The binder, a 66-residue minibinder, covers a mostly helical surface of an HNH endonuclease signature motif containing protein from Bacillus cereus. This surface also takes in strand and loop residues, and it mixes hydrophobic side chains with polar and charged ones.

Target sequence: MNFTQSISDYTKEGRQKTYKNLEQTITHNLMKIIRGTNNQNTEYVDNKVSRYSMQKGKCSVLGIFLTAEDLHCHHIKPKALCGTDEFKNLTIVHKGIHVLIHAKQKETIEKYLKYFNLTKTQLEKLNEFRRASNLFEIVT

Starting binder sequence: QSIIERIKRIRKELEELLENAKTYEEQKEIIKEYIKNNPKGPYILYALLPPEIMDDVMKELGIKEQ

Modelled complex:
């Protein structure tokens, strides 16, 4: 979409309505996310919220919109490997994709692969995260 | 609570700064200046602003995805 066209329709009412609808959908789920992380440190919560917003509420592997109930904020470099809560080290994924990122057992991998039916591009992204976790690539 | 109050404050600040902007270029320059004055957390602005202008602003500031 060309934002210049959005500006040509720019009135206080038009701009407010467009931004309000998008903001309400994201804000609704952001409020749920914040409630679910209330006891976590400020840097992590801020960066989790920012990641969800930057990703437009979408899973970085699947590209589908996620509600607060369906998402997981994944540490790309695991904290066990000295990964941080910095923005660059966080990504929002579907909870089931998070299982696939860490799965080691063949049965678990097969179950979730059948469920998600990943495209080649999605599988490549999943394996990027698996390599960052020092895990073998999933080959189909 | 405090992250919600911060988000509300940022929204109010941006609304006031952008209130009289008439062109896309004016909006971009205002947002770029806001980020320069508040460098800790530019990414949260994706929750408050259209993604198209945010992508342009971040590219012009040389801030990579991540």
């Amino acid at each position: 979409m060309n934002f210049t066209q959005s500006i040509s329709d720019y009135t206080k009412e038009g701009r407010q309505k467009t931004y309000k609808n998008l903001e309400q959908t994201i804000t609704h789920n952001l409020m749920k996310i914040i409630r679910g992380t209330n006891n976590q440190n400020t840097e992590y919560v801020d960066n989790k919220v920012s990641r969800y917003s930057m990703q437009k509420g979408k899973c970085s592997v699947l590209g589908i919109f996620l509600t607060a109930e369906d998402l997981h904020c994944h540490h790309i470099k695991p904290k066990a490997l000295c990964g941080t809560d910095e923005f660059k080290n966080l990504t929002i994924v579907h909870k089931g994709i998070h299982v696939l990122i860490h799965a080691k057992q063949k049965e678990t991998i097969e179950k979730y692969l059948k469920y998600f039916n990943l495209t080649k591009t999605q599988l490549e992204k999943l394996n990027e995260f698996r390599r960052a976790s020092n895990l073998f690539e999933i080959v189909t | 609570q405090s992250i919600i109050e911060r988000i509300k404050r940022i929204r109010k600040e941006l609304e006031e700064l952008l209130e009289n902007a008439k062109t896309y270029e004016e909006q971009k320059e205002i947002i770029k200046e806001y980020i320069k004055n508040n460098p800790k957390g530019p990414y949260i602005l994706y929750a408050l602003l259209p993604p198209e202008i945010m992508d342009d602003v971040m590219k012009e500031l040389g801030i990579k995805e991540q």

Every structure and every effect on binding reported here comes from computation, not experiment. Each mutant is made from and compared with the reference, the best design up to that point. The first reference is the starting binder, which has no reliable placement on the target.

Mutant 1 combines I4W, in binder helix 1, with K22L, in a loop; neither original residue has assignable contacts. Relative to the reference, the pair makes the predicted interaction with the target weaker, and it is dropped. The mutant cannot be placed reliably either, so no contact explains the decline.

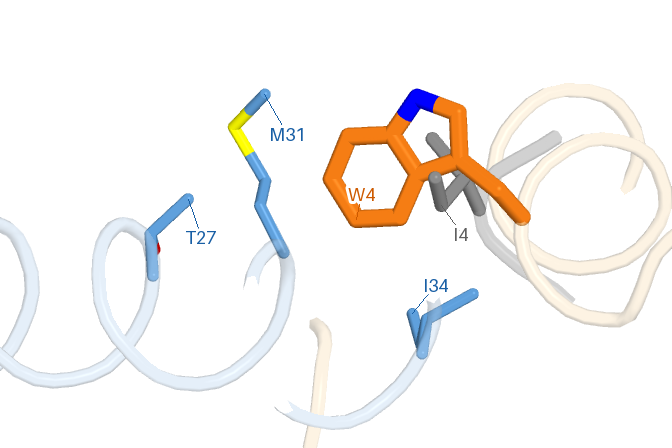
Binder edit I4W near target T27, M31 and I34, with the old side chain gray, the new one orange and target residues blue. Dashes in these pictures mark polar contacts in a single prediction; the text goes by what most predictions agree on, which may be fewer bonds.

Mutant 2 carries E65L and Q66W, replacing polar residues of undefined contacts in the binder's C-terminal tail. In this variant, the binder's modelled hold on the target is stronger, and it becomes the reference. A defined pose appears: binder L65 makes a backbone hydrogen bond to target R51 and rests against M54 and F87, while binder W66 lies against target R51, M54 and T91. The tail probably now buries enough nonpolar surface to act as an anchor, although this comparison does not separate the edits.

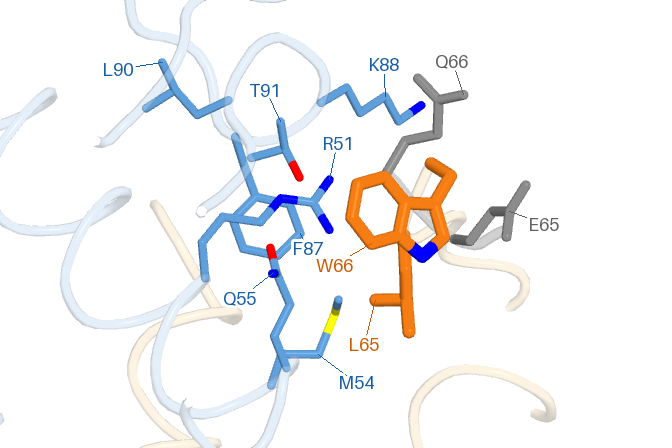
Binder edits Q66W and E65L with target R51, M54, F87 and T91.

Mutant 3 pairs Q27K with W66Q. Binder Q27, in helix 2, touches target I7 and Y10, and W66 touches target R51, M54 and T91. The computed effect is unfavorable for binding, and the reference stands. The pose becomes uncertain, plausibly through loss of the tryptophan ring, though the new lysine may also matter.

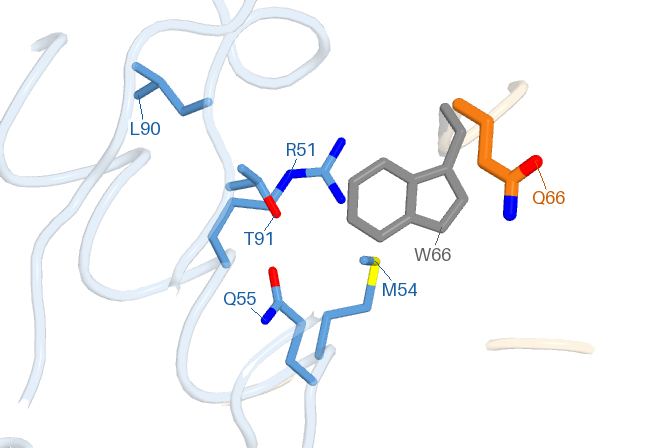
Binder edit W66Q beside target R51, M54 and T91.

Mutant 4 introduces L49N and W66K in binder loops, where L49 meets target F3 and W66 meets target R51, M54 and T91. Predicted binding goes down against the reference, and neither edit is kept. Binder N49 has no persistent partner, and K66 only grazes target K88. The binder shifts, separating its I3 from target D46 and its E15 and L18 from target F3. Both edits trade a hydrophobic contact residue for a polar one, so either could be responsible.

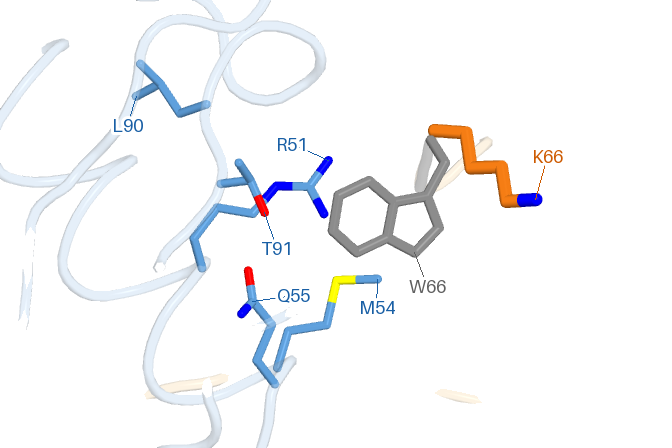
Binder edit W66K beside target R51, M54 and T91.

Mutant 5 contains L14F and I44Y. Binder L14, in helix 1, contacts target F3; I44, in helix 3, contacts target V49 and makes a backbone hydrogen bond to S50. The edits make the predicted interaction far weaker than that of the reference and are discarded. No dependable pose remains. One or both aromatic side chains may fit poorly, but their effects cannot be told apart.

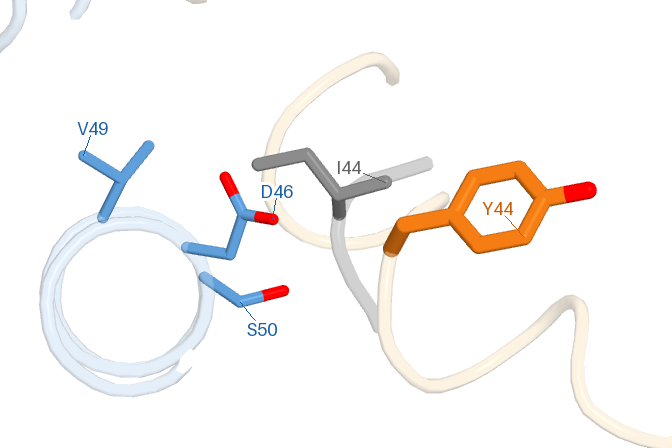
Binder edit I44Y with target D46, V49 and S50.

Mutant 6 has the single edit P42K, at a helix 3 position with no lasting target contact. The binder's computed hold is essentially unchanged, and the reference stays. The lysine also finds no partner. Elsewhere, binder Y46 gains contact with target S53 while binder Y24 loses target Y10. Position 42 appears to lie outside the interface.

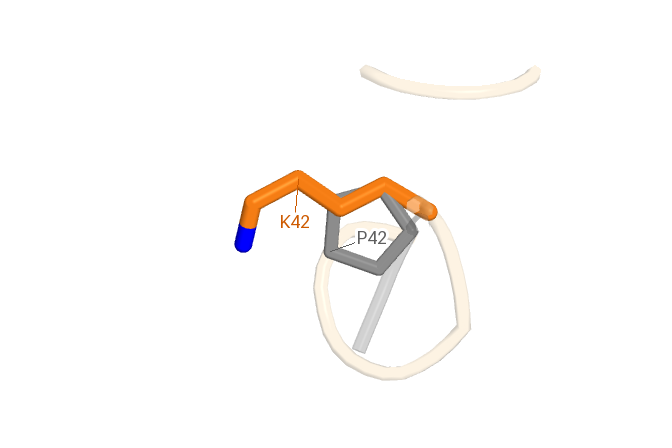
Binder edit P42K, with no target residue close enough to be drawn.

Mutant 7 makes W66Q alone, replacing the ring that lies against target R51, M54 and T91. The predicted effect is strongly unfavorable for binding, and W66 is retained. The binder can no longer be placed with confidence, even with L65 present. This isolates the importance of the tryptophan, whose broad indole presumably covers the methionine and the arginine side chain as glutamine cannot.

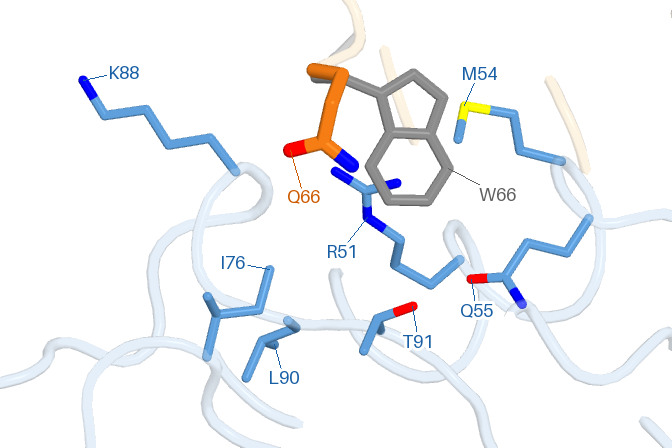
Binder edit W66Q among target R51, M54, I76 and T91.

Mutant 8 joins I44F with I53L. Binder I44 contacts target V49 and S50, while I53, in helix 4, only brushes target I7. Modelled binding goes up, and this mutant becomes the reference. Binder F44 lies against target D46, and L53 has no stable contact. Binder Y46 gains packing with target S50 and a backbone hydrogen bond to S53, while binder I3 leaves target D46. The phenylalanine may seat helix 3 better, but neither edit is tested alone.

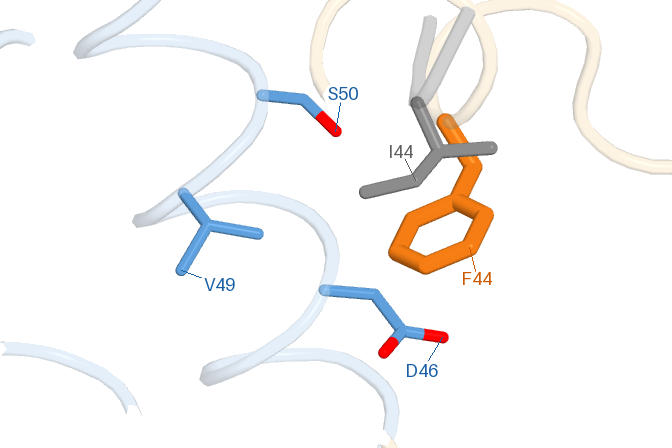
Binder edit I44F with target D46, V49 and S50.

Mutant 9 makes I3L in helix 1, where the isoleucine touches target I34. Relative to the reference, the predicted interaction is neither appreciably stronger nor weaker, and the edit is not adopted. The pose shifts, yet leucine still reaches target I34, suggesting that these similarly sized aliphatic side chains serve about equally well.

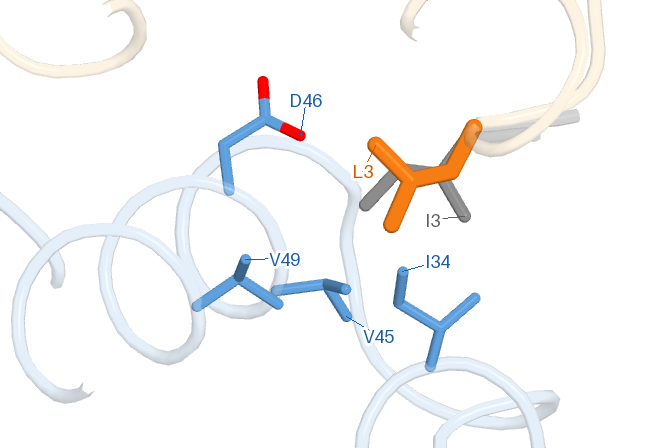
Binder edit I3L near target I34, V45, D46 and V49.

Mutant 10 makes I10M, at a helix 1 position without a consistent target partner. In this variant, the binder's predicted hold is stronger, and M10 enters the reference. Methionine has no consistent partner either, so the contacts do not explain the gain.

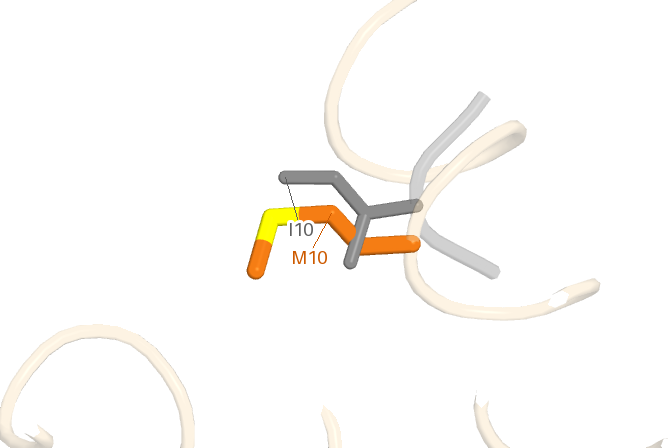
Binder edit I10M, with no target residue near enough to appear.

Mutant 11 combines A21L and Y46L. Binder A21 is a loop residue with no regular target contact, whereas Y46, in helix 3, lies against target S50 and M54 and makes a backbone hydrogen bond to S53. The computed effect is highly unfavorable for binding, and both edits are rejected. The pose is no longer well defined. Loss of the tyrosine's flat packing surface is the likelier cause, although A21L cannot be excluded.

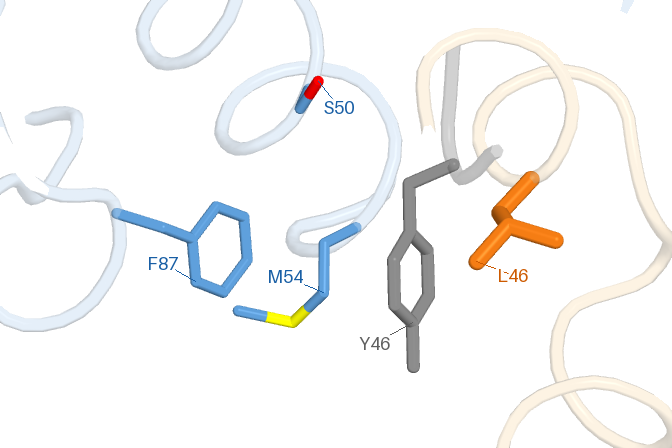
Binder edit Y46L, laid onto the reference pose, with target S50, M54 and F87.

Mutant 12 carries I4W and Q27Y. Binder I4 touches target I34, and Q27 has no steady partner in this reference. Predicted binding is about flat, so the reference is unchanged. Binder W4 reaches target M31 and I34, and Y27 meets target I7 and Y10, but binder Y46 loses its packing with target S50. The gains and the loss may offset each other.

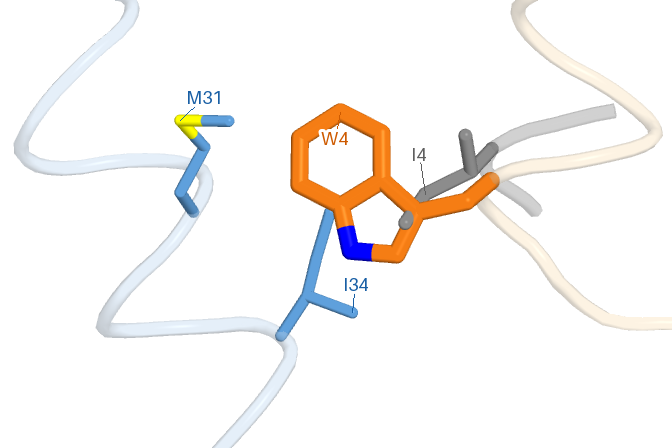
Binder edit I4W beside target M31 and I34.

Mutant 13 introduces R11E and Y43R. Binder R11, in helix 1, has no persistent contact; Y43, in helix 3, rests on target F87 and makes a backbone hydrogen bond to S50. The edits make the modelled interaction much weaker than that of the reference and are dropped. No reliable pose is found. Arginine may be a poor substitute for an aromatic ring beside target F87, and the charge reversal at binder position 11 could also contribute.

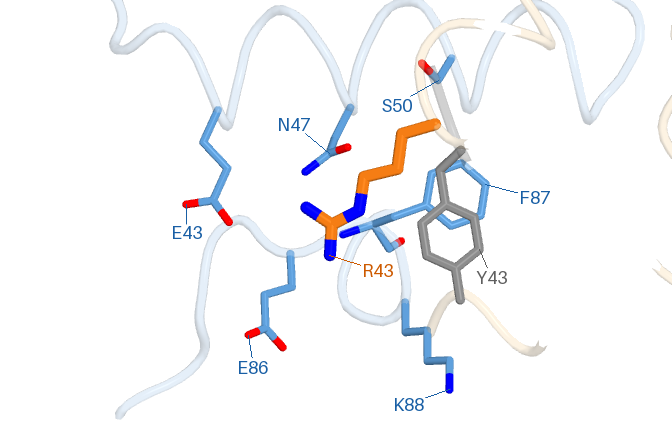
Binder edit Y43R, laid onto the reference pose, with target N47, S50, F87 and K88.

Mutant 14 pairs P50R with W66Q. Binder P50, in a loop, does not regularly touch the target, while W66 now contacts target R51, M54, I76 and T91. The binder's predicted hold is far weaker, and the reference stands. Its placement again becomes uncertain. The result resembles that of W66Q alone and therefore says little about P50R.

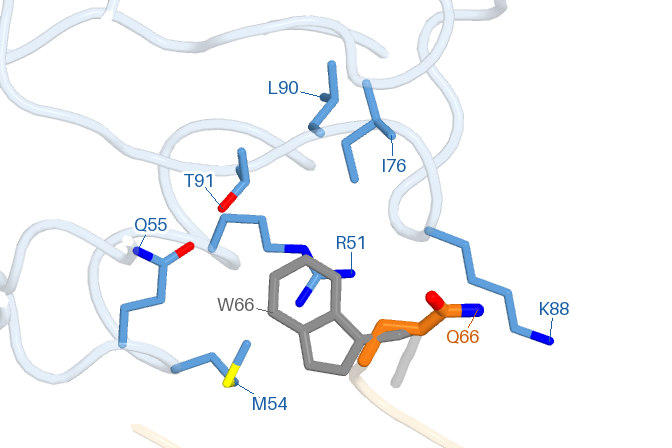
Binder edit W66Q, laid onto the reference pose, with target R51, M54, I76 and T91.

Mutant 15 makes I4L and L14A in helix 1, where I4 contacts target I34 and L14 no longer has a stable partner. The computed effect is roughly neutral for binding, and neither edit is kept. Binder L4 touches target I34 and R35, and A14 remains unengaged. Binder I7 gains target I34, and binder K8 gains target M31 but approaches the similarly charged R35. Binder Y43 loses its hydrogen bond to target S50, and W66 loses target I76. These costs may cancel the extra packing along helix 1.

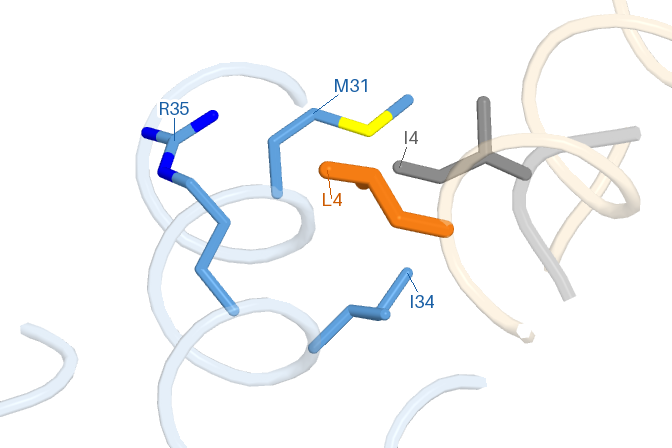
Binder edit I4L beside target M31, I34 and R35.

Mutant 16 combines K22L and Y43E. Binder K22 has no lasting contact, whereas Y43 engages target S50 and F87. Predicted binding falls against the reference, and the pair is discarded. Binder L22 skims target K12, and E43 still touches F87 but lacks the hydrogen bond to S50. The pose moves, bringing binder I4, R11 and Y24 to target R35, T27 and Y19, respectively, and taking W66 away from target R51, I76 and T91. As with Y43R, a charged replacement may unsettle helix 3, though neither substitution is isolated.

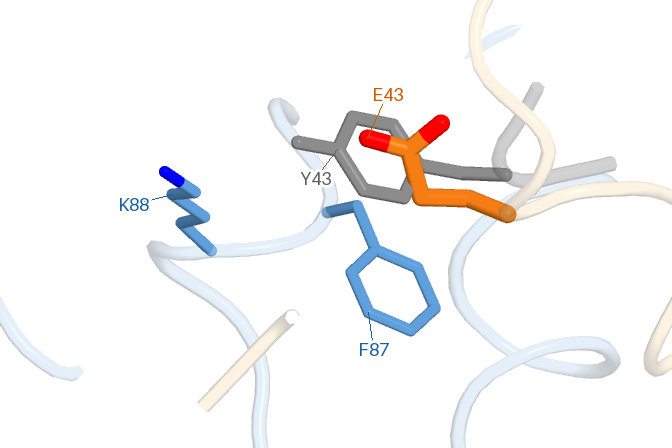
Binder edit Y43E with target F87 and K88.

Mutant 17 carries I3L and I7W in helix 1. Binder I3 contacts target I34, V45 and D46, while I7 makes only marginal contact with I34. Relative to the reference, the edits make the predicted interaction stronger, and both are carried forward. Binder L3 touches target V45, and W7 spreads across target T27, L30, M31 and I34. Binder A47 gains target V49, although K8 comes near the positive charge of target R35. Because I3L alone is about neutral in an earlier background, the indole covering this largely hydrophobic patch is the likelier source of the gain.

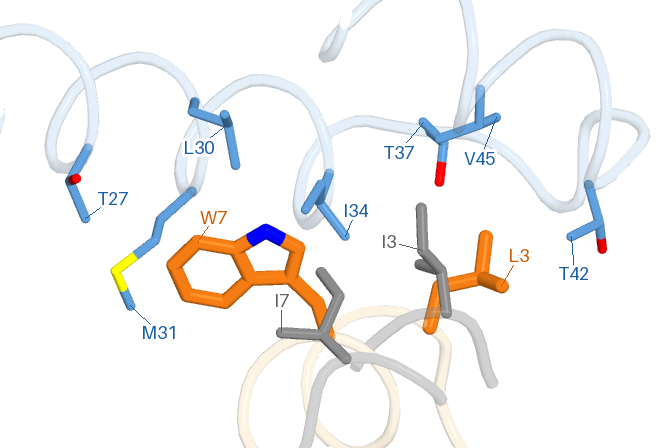
Binder edits I3L and I7W with target T27, L30, M31, I34 and V45.

Mutant 18 makes F44E in helix 3, replacing the ring that rests against target D46. In this variant, the binder's modelled hold is far weaker, and F44 is retained. The glutamate puts its negative charge near target D46, and the pose shifts. Binder W7 leaves target T27 and M31 for V49 and a hydrogen bond to D46, while binder K8 moves away from target R35. Repulsion between the carboxylates, together with lost ring packing, probably displaces the binder.

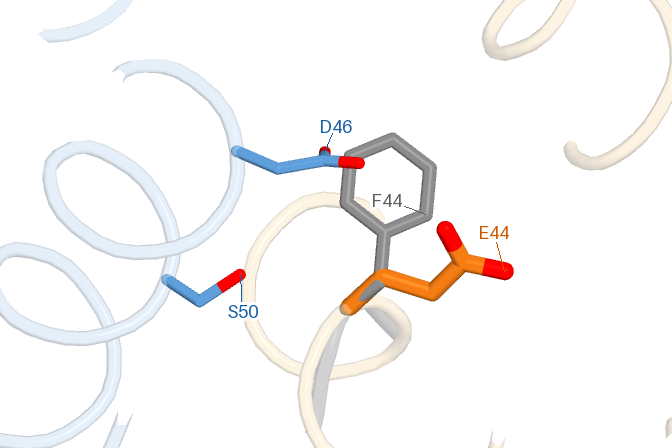
Binder edit F44E beside target D46 and S50.

The best design overall is mutant 17, which differs from the start by I3L, I7W, I10M, I44F, I53L, E65L and Q66W. Its predicted binding is far better than that of the starting binder, and its interface is modelled with confidence.

Final binder sequence: QSLIERWKRMRKELEELLENAKTYEEQKEIIKEYIKNNPKGPYFLYALLPPELMDDVMKELGIKLW

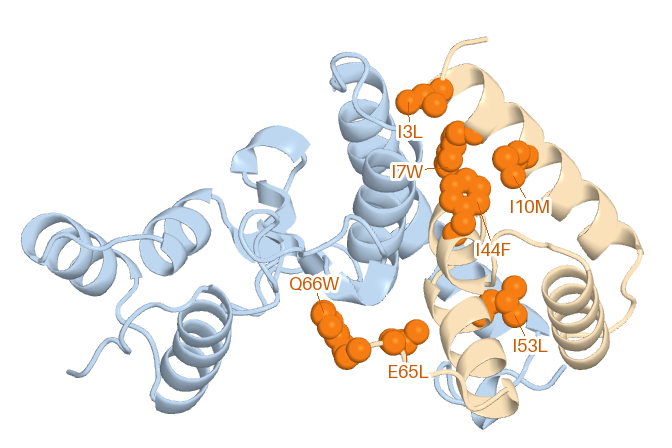
The whole final complex, with the target pale blue, the binder pale orange and side chains that differ from the start as orange spheres.

The predictions favor a binder that lays aromatic side chains on separate patches of this target. The clearest case is tryptophan at binder position 66, against target R51, M54, I76 and T91, with L65 alongside. In helix 1, they favor tryptophan at position 7 over target T27, L30, M31 and I34, supported by hydrophobic residues at positions 3 and 4, whose exact identity seems less important. In helix 3, the favored set is Y43 against target F87, F44 against D46, and Y46 against S50, S53 and M54, although the evidence for the tyrosines comes from paired edits. Methionine is preferred at binder position 10 for no evident structural reason. Salt bridges from binder R6, R11 and D55 to target D46, E23 and K56, respectively, also appear in the model, but none is tested separately.

The predictions disfavor glutamine at binder position 66 and a negative charge at position 44, next to target D46. With less certainty, they also argue against lysine at 66, charged residues at 43, tyrosine at 44 and leucine at 46. They favor adding packing while keeping the aromatic anchors seated, since new contacts that come at those anchors' expense bring no predicted gain.